Client: What part of the target does this binder cover?

Consultant: The target is a bacterial PqqD family protein. The binder, a 64-residue minibinder with two helices, lies across its strands, the neighboring helical surface and nearby loops, an area that mixes nonpolar and charged side chains. None of these binders has been made or assayed, so every structure and outcome here is computed.

Client: Here is the target sequence: MNIEALRTEPDDPGLTGIVVDGRIVSVVPTHDIEALGLTVGQQWDHATQSRVEHSLLVDRARRDALILLADGAPEEHLSQELKAQNHSPEAVNDAMQHLHADGWLTSLPPVGPDSEPDS

And here is the starting binder: QPFEESEEYEMLKLEKRMQNELYKKLDEFIAKYMSKKGILSKEGQKALRKLLKGYKKEHDKYFN

Backbone model:
Amino acid sequence: MNIEALRTEPDDPGLTGIVVDGRIVSVVPTHDIEALGLTVGQQWDHATQSRVEHSLLVDRARRDALILLADGAPEEHLSQELKAQNHSPEAVNDAMQHLHADGWLTSLPPVGPDSEPDS
Amino acid sequence: QPFEESEEYEMLKLEKRMQNELYKKLDEFIAKYMSKKGILSKEGQKALRKLLKGYKKEHDKYFN
């Protein structure tokens, strides 16, 4: 079975439905389509389904990491806190990479007090 | 079976919509307040906390 269409929602263009067997089987952020390797005519195989499911788990871990930051959790404790909240190690690792890429996790000598250890 | 649960699909859409809105606001926030070193100003830290606490409150209505 193959991806028959990638249906962008007209009222929410930030979401795209994956159409297989004449029905929507999942929804992903539209901006994730390329990163997930999703194309029309592609086989909807186990590996592709796993990538889509993993992206949801990553998004949940990333969301919870941001909530932990809002509650004052130190950035260096996020991975262990997320694992204690039963997020899988794979989802946690990718969520932390997203936070780092977005600049939420400082990796250079900061100038602000009370943050990273070398500052 | 993703197909037989229409409520599951609607909740998945709601979750993804809420996450997309948060990430869009976070992208705009980073462009406005975040230095190259990942350090927020005092105003930025306060704004981030307010944004994320609002998101947590809304999220807890549906997913806790």

The first round is I39S, in the loop between the binder's helices. What happens?

Consultant: The edit is predicted to be tolerated, with no real gain or loss. Binder I39 only grazes target T106, and serine makes no lasting contact, so there seems to be little to lose. The starting design remains the current lead, the one each new edit is made on.

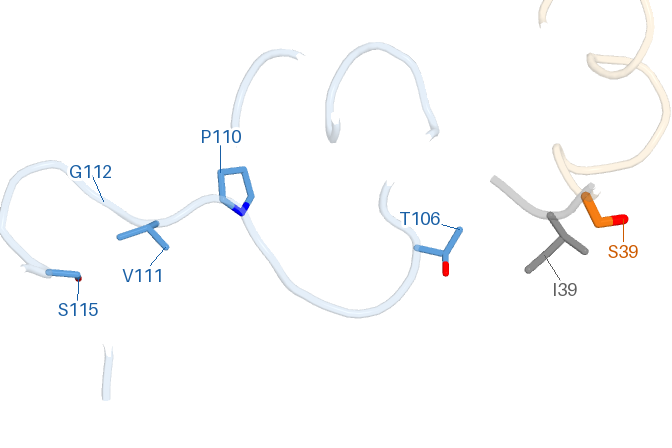
I39S near target T106 and P110, with the old side chain in gray, the new one in orange and target residues in blue. Each close-up shows one of several predicted models, with close polar atoms joined by dashes; the text follows the consensus of the predictions, so the two can differ.

Client: What about I39V at the same position?

Consultant: It ranks about level with the current lead, so I39 stays. Valine keeps the branched, nonpolar character of isoleucine but finds no steady partner on the target. Since serine and valine fare alike, this side chain probably contributes little here.

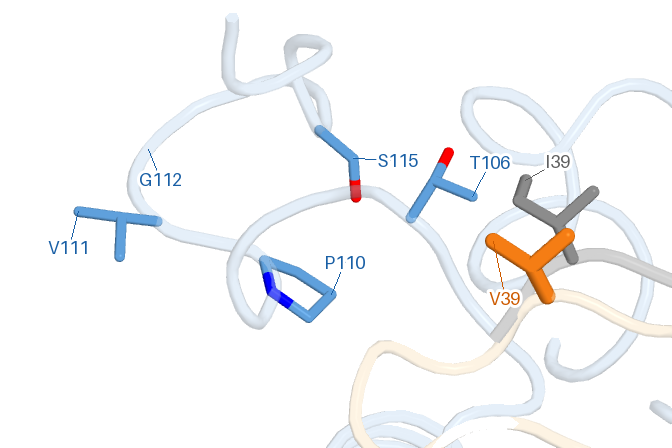
I39V beside target T106, P110 and V111.

Client: How does L12A, in the first helix, fare?

Consultant: Predicted affinity decreases, and L12 is kept. The leucine rests against target V27 and L56, spanning a strand and a helix. With alanine, the model cannot place the binder reliably, so there are no new contacts to read. A methyl group is probably too short to cover that nonpolar patch.

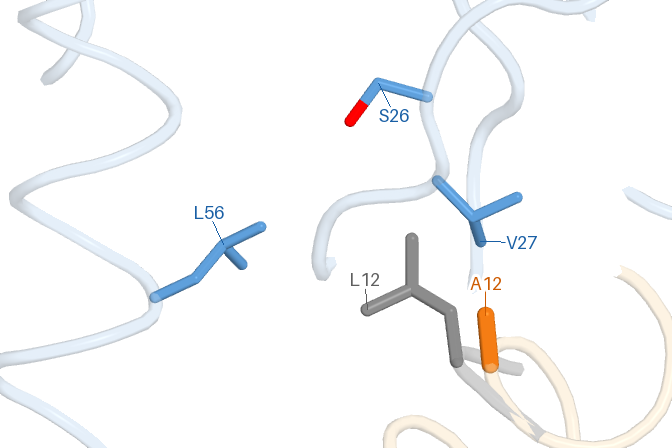
L12A with target S26, V27 and L56.

Client: And F29S, farther along that helix?

Consultant: This variant is less likely to bind, by the model, and is set aside. Binder F29 has no persistent target contact in the current lead, and the serine variant has no dependable bound position, so contacts don't explain the result. One possibility is that the ring supports the binder's own fold in a way a small polar group cannot.

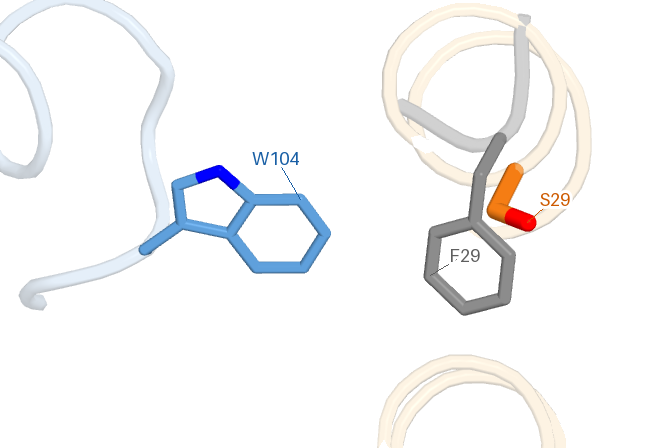
F29S near target W104, with the variant laid onto the earlier design's pose.

Client: What does L48F do in the second helix?

Consultant: Predicted affinity increases, and this becomes the current lead. Leucine reaches only target W104. Phenylalanine keeps that contact and also meets target L66, L69 and A70, while binder L52 picks up target I67. The broad ring appears to fill the nonpolar space between the target's helix and its tryptophan more completely.

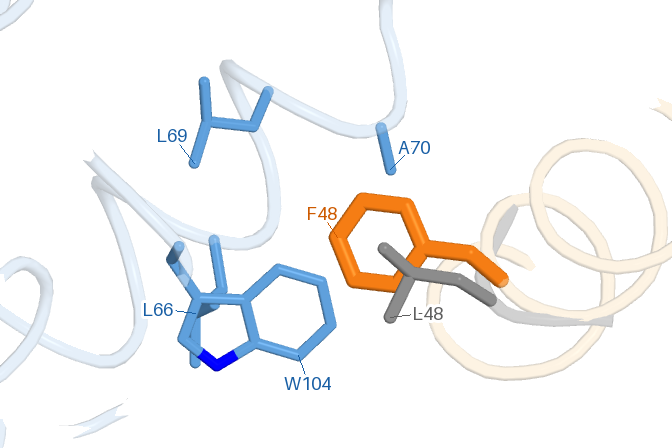
L48F among target L66, L69, A70 and W104.

Client: With F48 carried forward, what comes of F3P near the binder's N-terminus?

Consultant: It ranks lower, so F3 stays. Phenylalanine lies against target V25, whereas proline sits by target R7, V19, R23 and I24. Binder L12 gains target S26, but binder E4 loses its packing and its hydrogen bond to the backbone of target I24, and binder K13 loses target V27. Proline restricts backbone geometry and may pull this loop out of line with the target strand. Touching more residues need not mean a better fit.

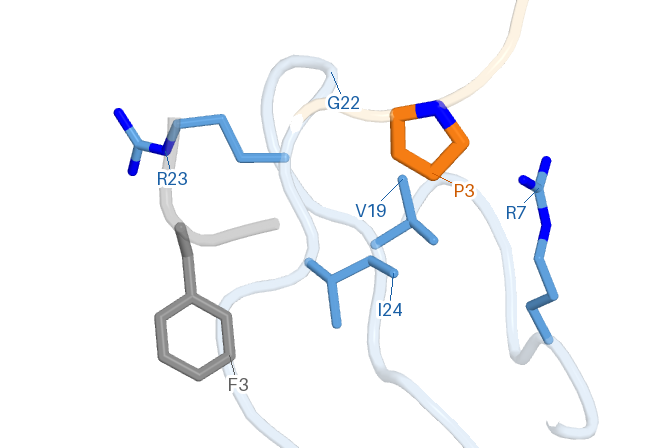
F3P with target R7, V19, R23 and I24, with the old binder laid onto the new pose.

Client: How about N20Y, in the middle of the first helix?

Consultant: That is expected to be a weaker binder, and it is dropped. Binder N20 forms a hydrogen bond to the backbone of target G14. Tyrosine gives this up for a glancing touch on target H31, and binder K13 again loses target V27. The short amide seems to reach the target loop at a distance the bulky ring cannot match.

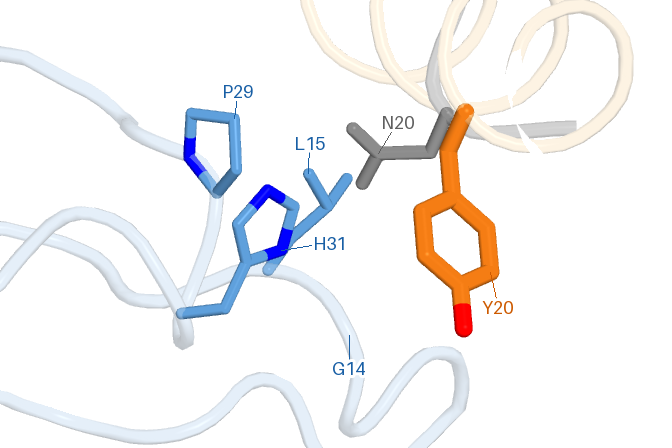
N20Y near target G14, L15, P29 and H31.

Client: This round combines E4A+R17I+H59L. What is the result?

Consultant: Predicted affinity decreases sharply, and none of the edits is kept. In the current lead, binder E4 touches target R23 and I24 and hydrogen-bonds to the latter's backbone, binder R17 forms a salt bridge with target D12, and binder H59 hydrogen-bonds to target R63. With all three made nonpolar, no trustworthy complex emerges. Removing polar partners across the interface is a plausible cause, but no single edit can be blamed.

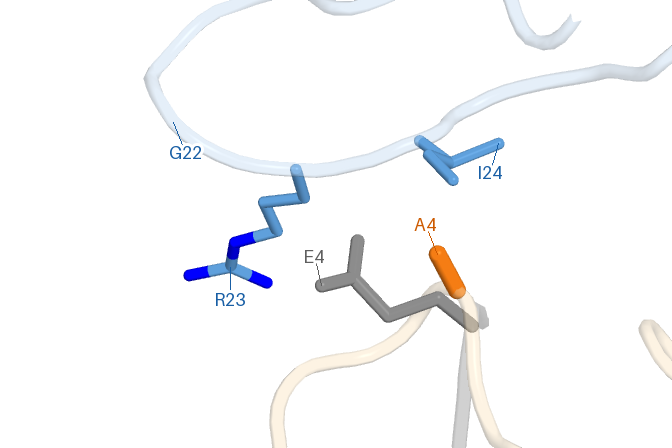
E4A by target G22, R23 and I24, with the variant laid onto the earlier design's pose.

Client: Back at binder position 48, what about F48I?

Consultant: It ranks far lower, so F48 remains. Isoleucine leaves target L66, L69, A70 and W104 and touches target L108 instead. Binder F29 and M34, which lean on target W104 in the current lead, lose it too. Binder R49 gains contacts with target P109 and V111, evidently without making up the difference. A smaller side chain that branches near the backbone seems poorly shaped for this site, however nonpolar it is.

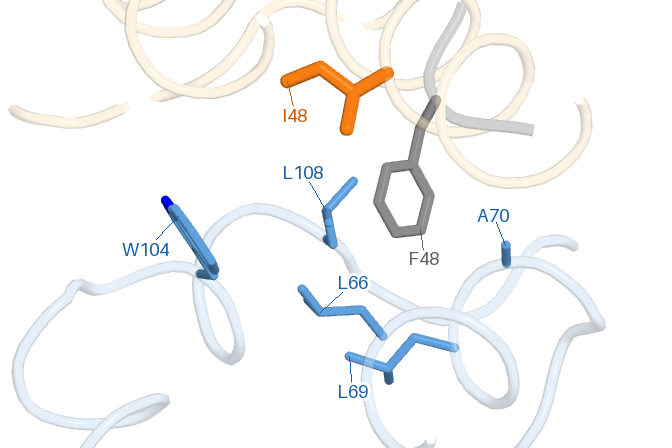
F48I with target L66, L69, A70, W104 and L108.

Client: What does R17M do on its own?

Consultant: The edit is predicted to be damaging, and R17 is retained. Methionine still lies against target D12 but has no charge for the salt bridge. Elsewhere, binder K13 loses target V27 and binder K42 gains target E116. The likely lesson is that this acidic spot favors a positive partner over packing alone.

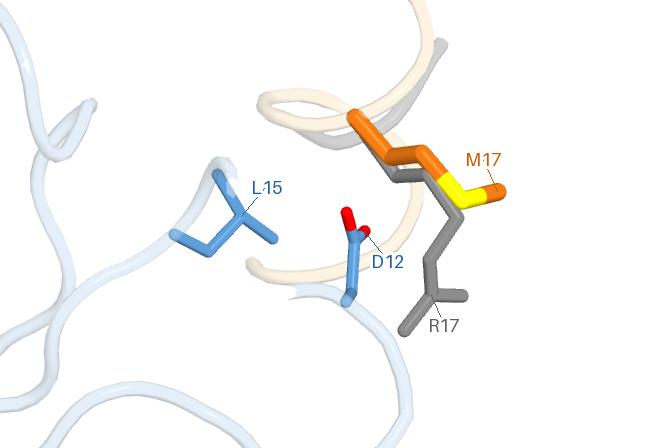
R17M beside target D12 and L15.

Client: And Q19G, within the first helix?

Consultant: It ranks higher and becomes the current lead. Glutamine only brushes target D59, R60 and R63, and glycine hardly reaches R63, so the position's own contacts explain little. Around it, binder L22 and Y23 now settle against target R63, and binder Y55 hydrogen-bonds to that arginine in place of binder H59. Binder K16 loses target L56 and its salt bridge to target D59. Glycine usually costs helix stability, but here it may make room for a better arrangement around the arginine.

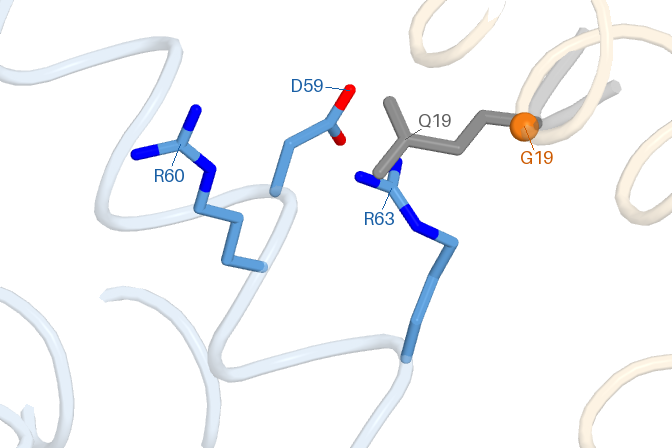
Q19G facing target D59, R60 and R63.

Client: Building on G19, how does I30K do?

Consultant: It is expected to be a stronger binder, and K30 is carried forward. Isoleucine rests on target W104. Lysine preserves that contact and adds a hydrogen bond to the backbone of target D102. It probably suits the spot because its hydrocarbon stem can lie along the ring while its amino tip reaches a carbonyl.

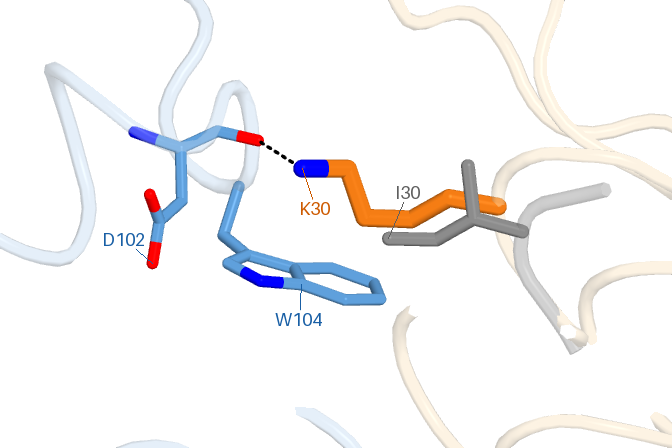
I30K with target D102 and W104.

Client: What follows from E15D?

Consultant: Predicted affinity is essentially unchanged, so the current lead keeps E15. Both acids form salt bridges with target R60 and R63. The shorter aspartate loses packing against R60 and sits near the like charge of target D59, but adds a backbone hydrogen bond to R63. Binder K16 trades target P29 for target L56 and comes close to the positive R63. These gains and costs may cancel.

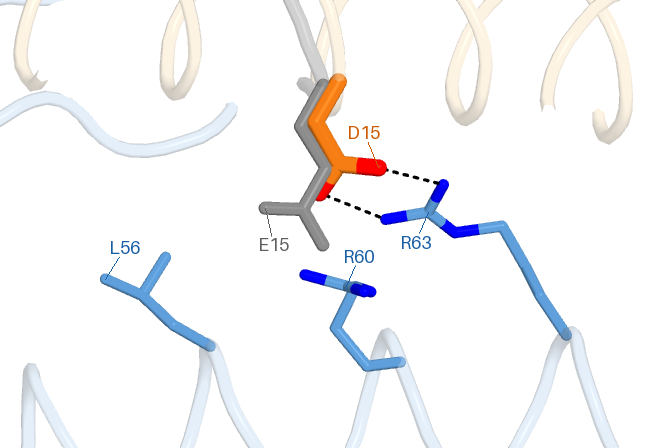
E15D near target L56, R60 and R63.

Client: What is the effect of Y23F?

Consultant: The variant is less likely to bind, by the model, and Y23 stays. Either ring lies against target R62 and R63, but only tyrosine has the hydroxyl that hydrogen-bonds to target D59. With the other contacts unchanged, losing that bond is the most likely cause.

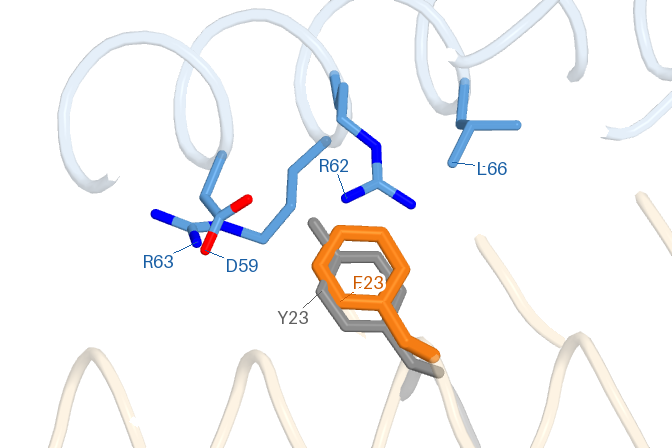
Y23F with target D59, R62, R63 and L66.

Client: How does E15D+K16I+F29I compare?

Consultant: The combination is predicted to be advantageous, and all three edits enter the current lead. Binder K16 touches only target P29, whereas I16 nestles among target L15, V27, V28, P29 and L56. Binder D15 keeps the salt bridges to target R60 and R63, and binder I29 only skims target W104, where F29 makes fuller contact. Elsewhere, binder L40 gains target W104 and a backbone-to-backbone hydrogen bond with target S107, binder F3 gains target S26, and binder K13 loses a salt bridge to target E9.

Since E15D alone is neutral, a better match between isoleucine and the nonpolar strand surface is an appealing explanation. But K16I is never isolated, so the credit belongs to the set.

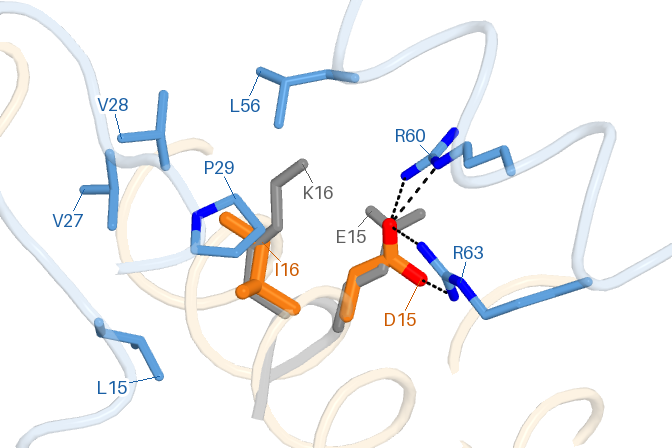
K16I and E15D with target L15, V27, V28, P29, L56, R60 and R63.

Client: On that design, what does F3W do?

Consultant: It ranks about the same, and F3 is kept. Both rings lie along target I24, V25 and S26. Tryptophan's extra area finds no new partner, which suggests phenylalanine already covers what this strand offers.

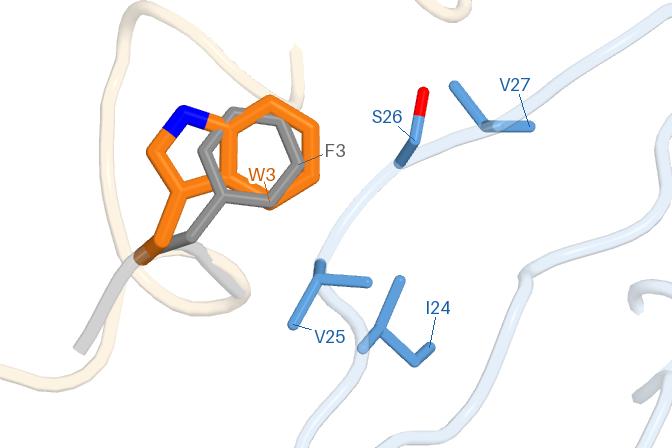
F3W along target I24, V25, S26 and V27.

Client: And R49K, in the second helix?

Consultant: The swap is predicted to be tolerated but brings no gain, so R49 stays. Arginine and lysine both rest against target A70, and either long, positive side chain seems able to supply that contact.

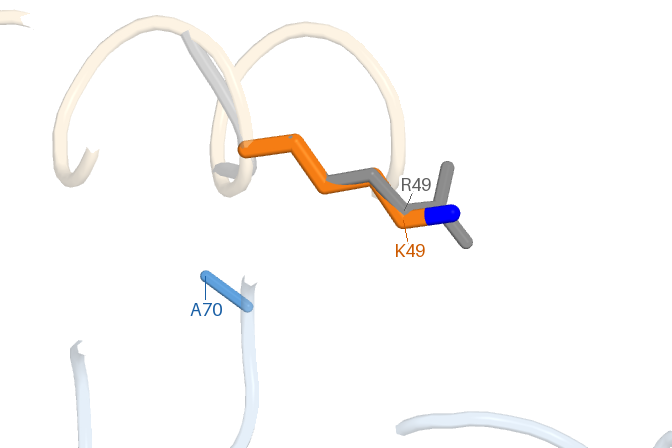
R49K next to target A70.

Client: What about D15E+N20K+F48V?

Consultant: Predicted affinity decreases, and the current lead stands. Binder E15 keeps the salt bridges to target R60 and R63, and binder K20 still hydrogen-bonds to the backbone of target G14. Binder V48 holds target W104 and adds L108, but gives up L66, L69 and A70. The binder's loop also loses contacts, I39 with target P109 and L40 with target W104 and S107, while binder E4, K13 and R49 gain polar links. Losing the ring at position 48 would fit the earlier rounds as a cause, though these edits are not tested separately on this lead.

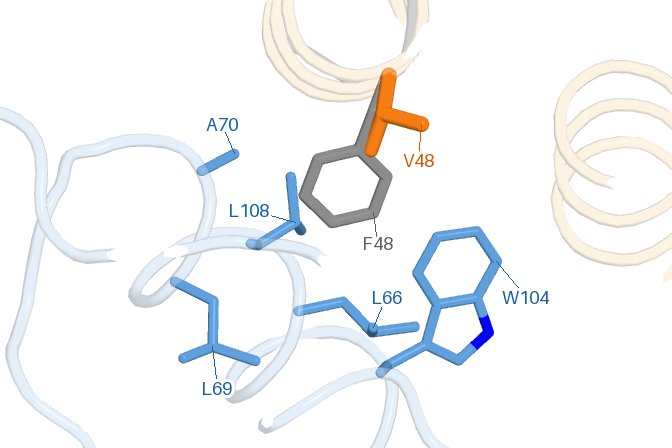
F48V with target L66, L69, A70, W104 and L108.

Client: Which design ranks highest overall?

Consultant: The one carrying E15D+K16I+Q19G+F29I+I30K+L48F. It ranks far higher than the start, and its interface is predicted with confidence.

Its sequence is: QPFEESEEYEMLKLDIRMGNELYKKLDEIKAKYMSKKGILSKEGQKAFRKLLKGYKKEHDKYFN

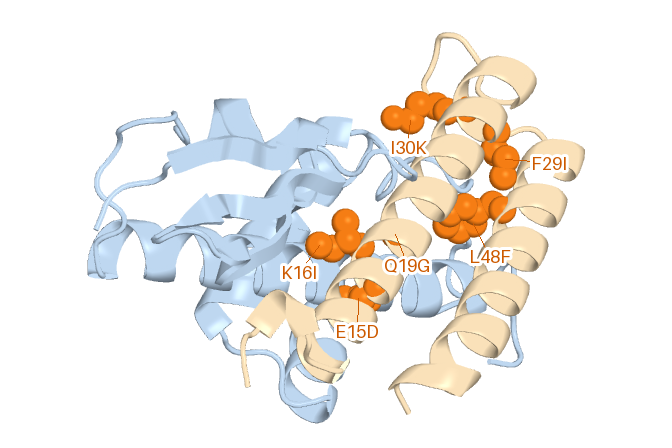
The whole final complex, with the target in pale blue, the binder in pale orange and side chains that differ from the start as orange spheres.

Client: So what does this target want from a binder?

Consultant: The predictions favor well-fitted cover for two nonpolar areas. At target L66, L69, A70 and W104, they prefer phenylalanine at binder position 48, with lysine at 30 lying along W104 and reaching the backbone of target D102. Around target V27 and L56, they favor leucine at binder position 12 and, on the evidence of a combined edit, isoleucine at 16. An aromatic ring at binder position 3 suits the adjoining strand.

They also favor specific polar partners: binder R17 for target D12, binder N20 for the backbone of target G14, and binder Y23 for target D59. Either acid at binder position 15 pairs with target R60 and R63, and glycine is preferred to glutamine at 19.

By the model, the things to avoid are smaller aliphatic side chains at binder position 48, alanine at 12, proline at 3, tyrosine at 20 and serine at 29, along with removing the charge at 17 or the hydroxyl at 23.